The starting design was a nanobody of 113 residues, set against a MarR family winged helix-turn-helix transcriptional regulator from Bacteroidota. Its CDR loops and part of its framework lay across a largely helical surface.

Target: MENCASKYSGCLYYSANALARNMTRLADKAFIGLGMSSSYAFLLMTANEKPGIQPKEICQYLQLSPSTVTRLIEKMEYKGLLKRKKVGRKTEVYPTKNGLAIQSDIIKAWNDLNDRYTSILGMNFSTQLTTRIHDANLKFE

Starting nanobody: EVQLVESGGGVVQPGGSLRLSCVASRIVFKDTSMAWYRQTPGNQRDWLATIKPDGSTNYADSVKGRFTVSRDNAKNTVYLQMNSLRPEDTALYYCRDMLWSYWGQGTLVTVSS

In silico complex, binder last:
Amino acid sequence: MENCASKYSGCLYYSANALARNMTRLADKAFIGLGMSSSYAFLLMTANEKPGIQPKEICQYLQLSPSTVTRLIEKMEYKGLLKRKKVGRKTEVYPTKNGLAIQSDIIKAWNDLNDRYTSILGMNFSTQLTTRIHDANLKFE
Amino acid sequence: EVQLVESGGGVVQPGGSLRLSCVASRIVFKDTSMAWYRQTPGNQRDWLATIKPDGSTNYADSVKGRFTVSRDNAKNTVYLQMNSLRPEDTALYYCRDMLWSYWGQGTLVTVSS
Repeated sequence: MENCASKYSGCLYYSANALARNMTRLADKAFIGLGMSSSYAFLLMTANEKPGIQPKEICQYLQLSPSTVTRLIEKMEYKGLLKRKKVGRKTEVYPTKNGLAIQSDIIKAWNDLNDRYTSILGMNFSTQLTTRIHDANLKFE
Repeated sequence: EVQLVESGGGVVQPGGSLRLSCVASRIVFKDTSMAWYRQTPGNQRDWLATIKPDGSTNYADSVKGRFTVSRDNAKNTVYLQMNSLRPEDTALYYCRDMLWSYWGQGTLVTVSS
């Protein structure tokens, strides 16, 4: 919406969805060379950083539903990047050797995404906006 | 989780120099972009500088030419060298992990005659 005002720019619902579409376009560009979507990349990165993390914790960290997290874990297991292990009554999620090997590429893609939107918005605006959006999302929990 | 500890703040006269340090506790530091911000009372934090894993840097116009960010990946440390300090540089200085968005507790810099 460069240099044009939307009729609906005063509507939080419409503006938030427009921003989400813009962020998705930047994420698609940043992650294209990795061969996986950002959702899978963030899940794998989380498991690499905290081996043994439980699906409940993943839901909290990624702000995703339990059904979504289960589906992502299953897909990553099928790809040989994660493994689930039962420990008593609990399920723990561990990276495989192949999953660990991708971590540096995920971090590079995440850095590229950060660079793309901070170049457009500026560092201060990006930081302030991210904080406000996060605080708002916490209120919906 | 990432823990960030800033140090090196203190009191200096205008025109003086100070070097800040920020030690991170995460082993993937070498892959992480790090940034410095500062904050005065009643204001939001202002971005000052970013250093990427490859060592490339970017600076806010207000500090370009006076401040230099650098990193030592072996020590998990990022530095801010501040030269030609001015009274308006008085602030609480924070480092930030750009991937996990953690902040340190800050280190105070006071520039006064």

All structures and binding effects here are model predictions, and experiments might show otherwise. Numbering runs sequentially along each chain, without an antibody scheme. Each design was compared with the baseline, the best design up to that point.

The first design, S33I+L99P, changed a CDR1 serine that grazed target N111 and a CDR3 leucine resting on target I107 and W110. The predicted effect on affinity was beneficial, and it became the baseline. I33 settled against N111, while P99 stayed on W110 and hydrogen-bonded to it through the backbone. Added nonpolar surface or a stiffer CDR3 may have helped.

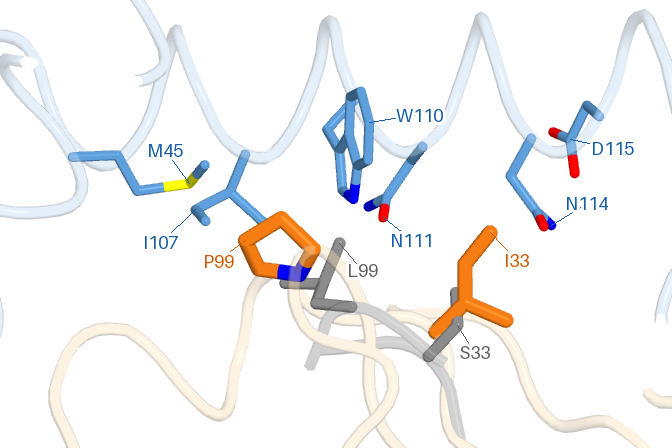
S33I+L99P near target I107, W110 and N111, with old side chains gray, new ones orange and target residues blue. These views use one predicted model apiece and draw its polar contacts as dashes; some don't hold up in repeat predictions, and the text doesn't count them.

I33H+P53D replaced the isoleucine on target N111 and a CDR2 proline that brushed the same residue. Binding was expected to be comparable, so the baseline stood. H33 kept the N111 contact and hydrogen-bonded to target D115, while D53 only skimmed target K108 and N111. The new bond perhaps just repaid the cost of shedding water from polar groups.

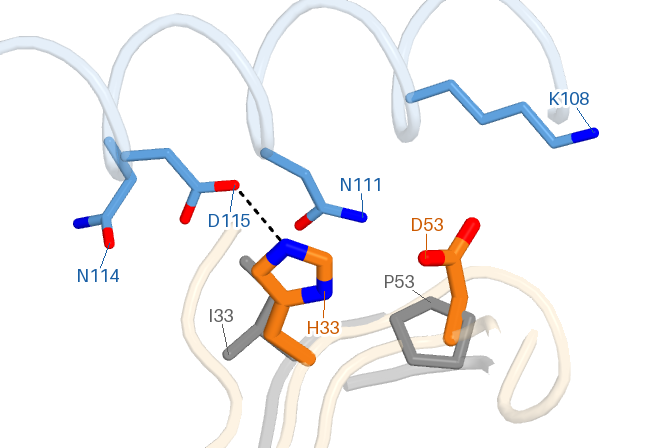
I33H+P53D near target K108, N111 and D115.

M98Q altered a CDR3 methionine in light contact with target N114. The expected consequence was weakened binding, and methionine stayed. Glutamine sat more fully against N114, but an amide without a hydrogen-bond partner may have suited this spot less than a nonpolar chain.

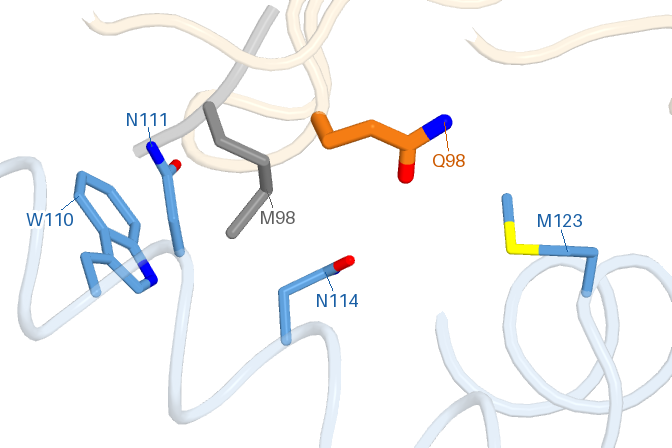
M98Q beside target N114 and M123.

T32N+W100I changed a CDR1 threonine at the fringe of target I107 and N111, and a CDR3 tryptophan lying on target M45 and E49. The pair decreased predicted affinity and was dropped. N32 remained marginal, and I100 met target W110 instead of M45 and E49. Leaving that patch could explain the decline, though neither substitution was tested alone.

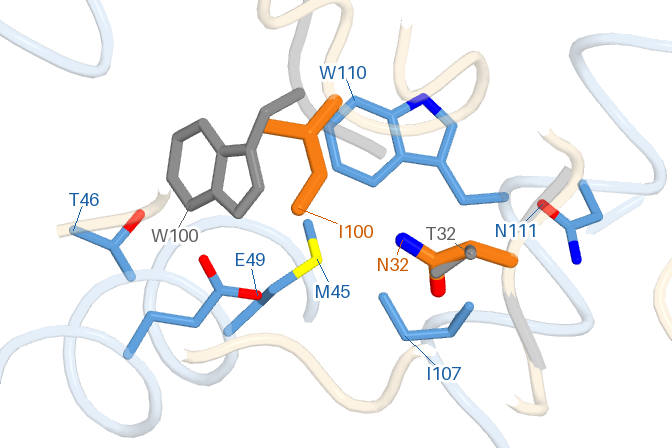
T32N+W100I near target M45, E49, I107 and W110.

V28L+W100L replaced the same tryptophan and a CDR1 valine touching target S104 and I107. In simulations of the complex, this variant was predicted to bind more favorably, and it became the baseline. L28 extended to target Q103, L100 spanned target M45 and W110, and binder I27 gained contact with target N48. Leucine plausibly fitted between M45 and W110 better than isoleucine, which branches nearer the backbone, but L28 may also have contributed.

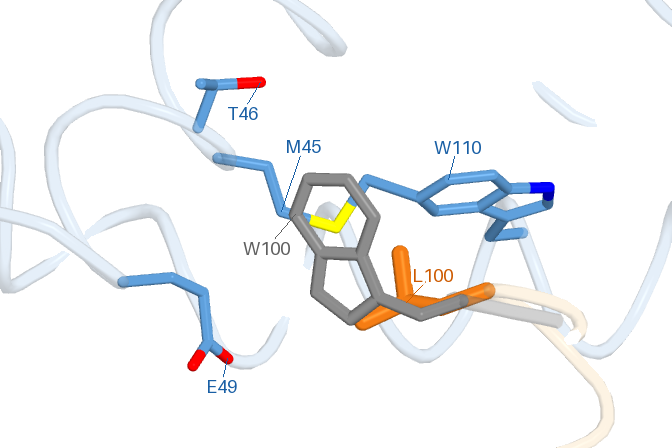
W100L near target M45, E49 and W110.

T32I+K52L changed the marginal threonine and a CDR2 lysine that formed a salt bridge with target D115. The modelled binder now bound far less readily, and neither substitution was kept. I32 leaned on target I107, but L52 had no lasting partner. Loss of the charge pair was the likelier cause.

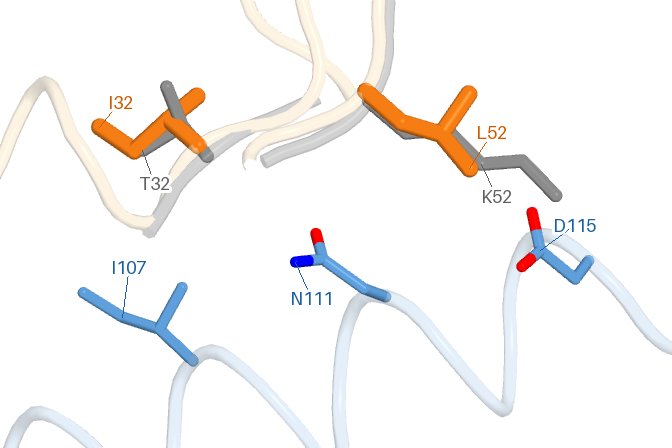
T32I+K52L near target I107, N111 and D115.

T32D+L100D put aspartates in place of the threonine near target I107 and N111 and the leucine on target M45 and W110. The predicted effect was strongly detrimental, and the baseline held. The design could not be placed reliably on the target, so its contacts were unknown. Burying charge against nonpolar side chains is costly and was a plausible reason.

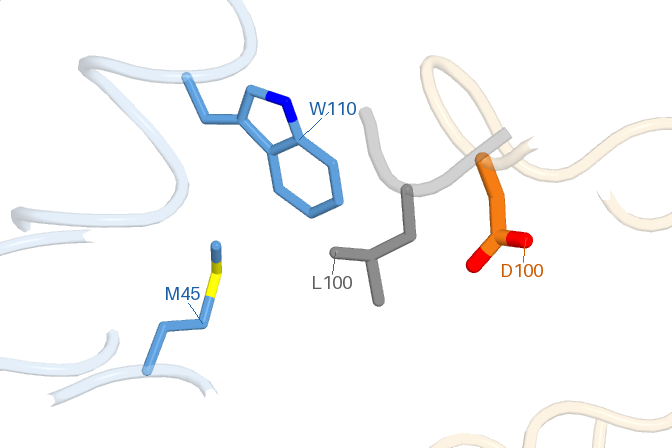
L100D with target M45 and W110.

R26Y removed the CDR1 arginine paired with target E49. Binding was expected to be about the same, and arginine was retained. Tyrosine found no steady partner, and binder I27, L28 and L100 lost their respective contacts with target N48, S104 and M45. The contacts did not explain this tolerance, but the salt bridge appeared dispensable.

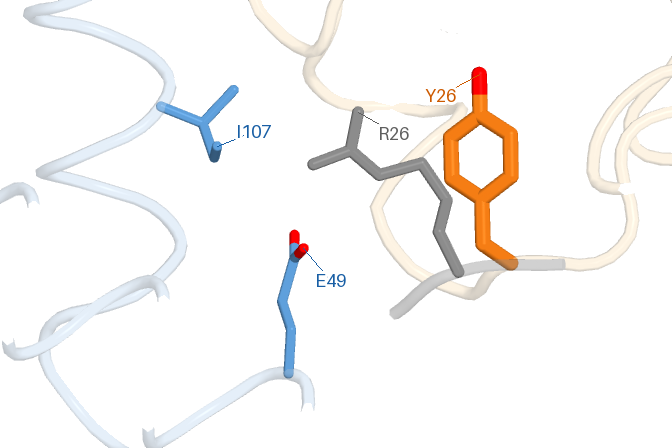
R26Y near target E49 and I107.

I27S+D31N changed two CDR1 residues: an isoleucine against target N48, and an aspartate that hydrogen-bonded to target S104, touched I107 and made a backbone hydrogen bond to N111. The computed consequence was weakened binding, so both were discarded. S27 lost contact, and N31 kept I107 and N111 but not S104, which binder L28 also left. A carboxylate may have accepted the serine's hydrogen bond better than an amide did.

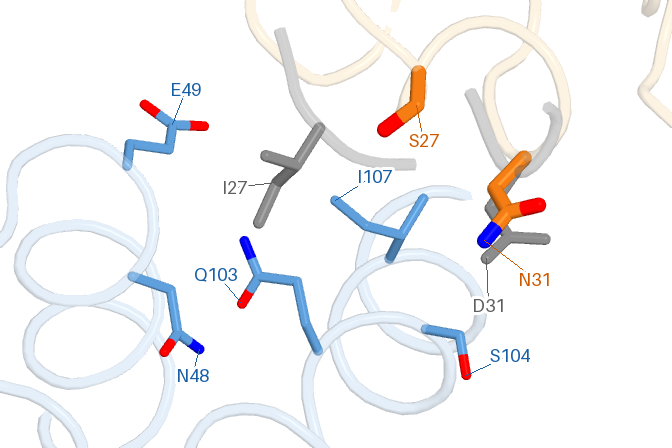
I27S+D31N near target N48, S104 and I107.

S101G trimmed a CDR3 serine that had no stable contact with the target. It increased predicted affinity and was carried forward. Glycine made no contact either, but binder I33 gained a backbone hydrogen bond to target N111 and binder P99 came to rest on that residue, while binder I27 left target N48. Glycine's backbone freedom probably let the loops settle differently.

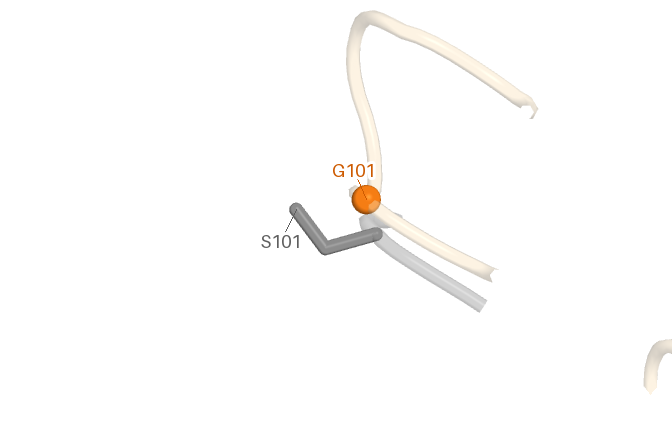
S101G, with no target residue close enough to be drawn.

T32F enlarged the threonine bordering target I107 and N111. Simulations predicted more favorable binding for this variant, which became the baseline. The ring lay against I107, suggesting that nonpolar bulk suited this site. Isoleucine had also reached I107, though any benefit may have been masked by K52L.

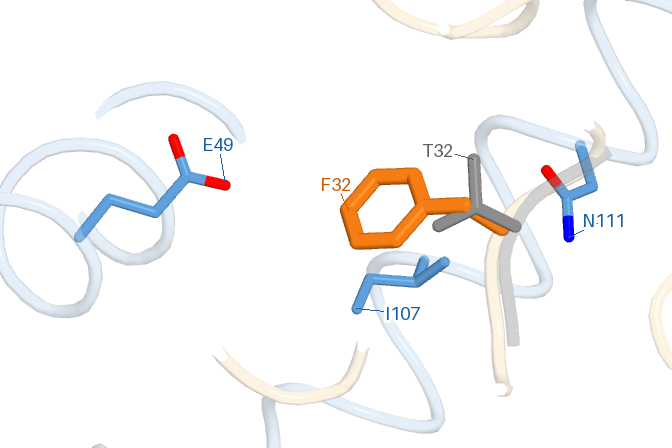
T32F near target E49, I107 and N111.

I33L+R96L changed the isoleucine on target N111 and a CDR3 arginine hydrogen-bonded to target T127. The modelled binder now bound less readily, and the pair was dropped. L33 kept the N111 interactions and reached target N114, but L96 only grazed T127, and binder E1 lost a hydrogen bond to target Y61. Leucine's inability to replace the arginine's hydrogen bond was one possible cause.

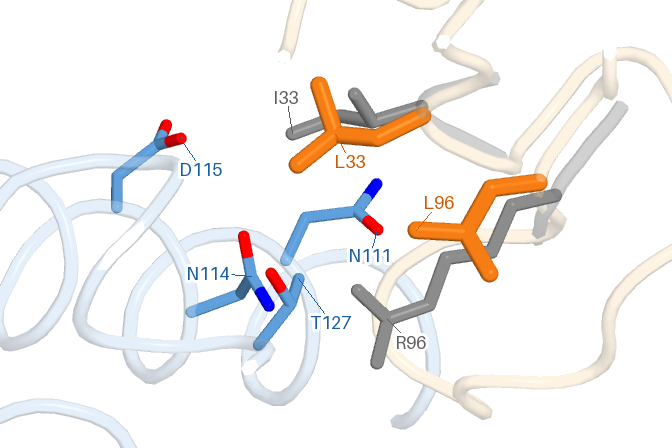
I33L+R96L near target N111, N114 and T127.

R26E+I33L repeated the substitution beside target N111 and reversed the charge of the arginine paired with target E49. The predicted effect was detrimental, leaving the baseline unchanged. E26 sat near the like-charged E49, and L33 again reached N114. Binder K52 lost its salt bridge to target D115, binder Y37 loosened on target T127, and the E1 bond disappeared. Repulsion was plausible, but I33L appeared in both this design and the previous one and could share the blame.

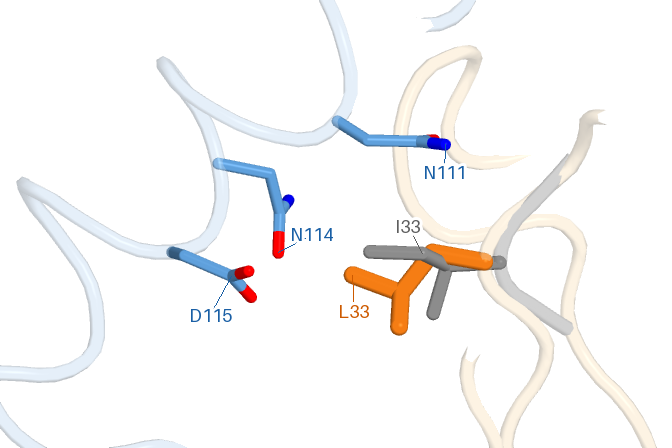
I33L near target N111, N114 and D115.

Y102L replaced a CDR3 tyrosine with no persistent target contact. Binding was predicted to be comparable, and tyrosine stayed. Leucine also remained clear of the target. Binder E1 again lost target Y61, suggesting that this bond mattered little.

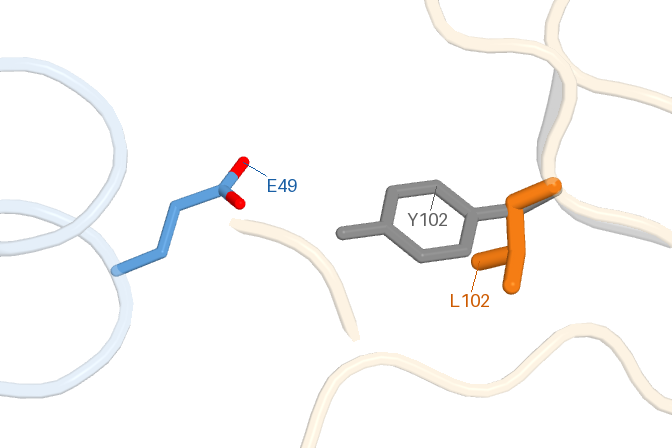
Y102L with target E49.

T50G removed a CDR2 side chain that brushed target M123. The expected consequence was preserved binding, and the baseline stood. Glycine made no steady contact and binder M98 slipped off M123, so these contacts seemed to contribute little.

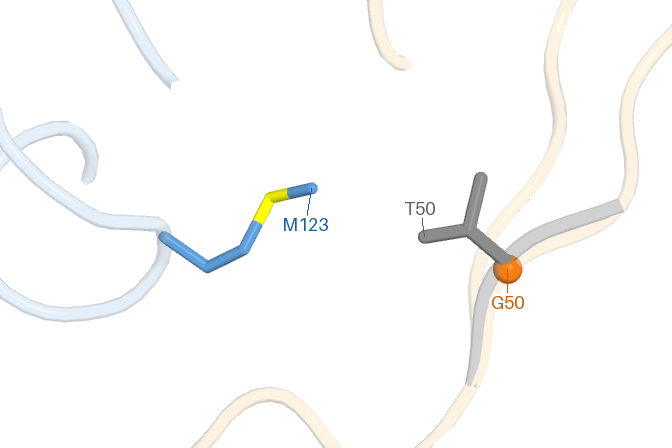
T50G beside target M123.

The best design overall carried V28L+T32F+S33I+L99P+W100L+S101G. It was predicted to bind far better than the starting nanobody, with a confidently modelled interface.

Final nanobody: EVQLVESGGGVVQPGGSLRLSCVASRILFKDFIMAWYRQTPGNQRDWLATIKPDGSTNYADSVKGRFTVSRDNAKNTVYLQMNSLRPEDTALYYCRDMPLGYWGQGTLVTVSS

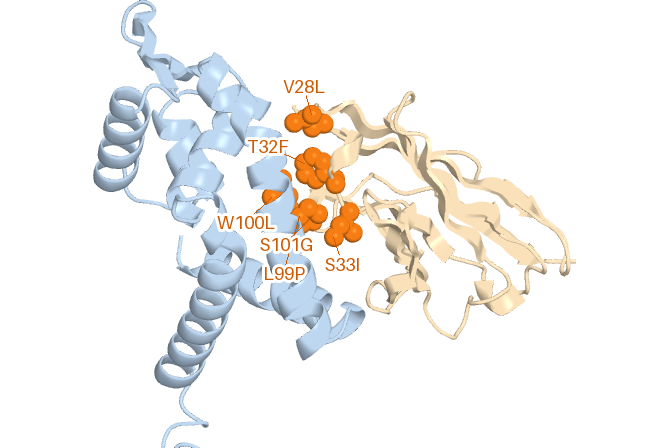
The final complex, with the target pale blue, the binder pale orange and side chains that differ from the start as orange spheres.

The predictions favored nonpolar coverage of this target's helices: binder L28 and F32 on target I107, binder I33 and P99 on target N111, and binder L100 between target M45 and W110. They also favored methionine over glutamine at binder position 98 and glycine at 101. The clearest single gains came from F32 and G101, since the other retained substitutions arrived in pairs.

Around this core, the predictions favored keeping binder K52 opposite target D115, binder D31 at target S104 and binder R96 at target T127, although each was replaced only alongside another substitution. Framework Y37, Q44, W47 and W103 met the target's M123 to Q128 stretch but were never varied. Binder positions 26, 50 and 102 tolerated some change. The predictions argued against an acid facing target E49, aspartates at binder positions 32 and 100 together, and trading the binder's charged contacts with D115 or T127 for leucine.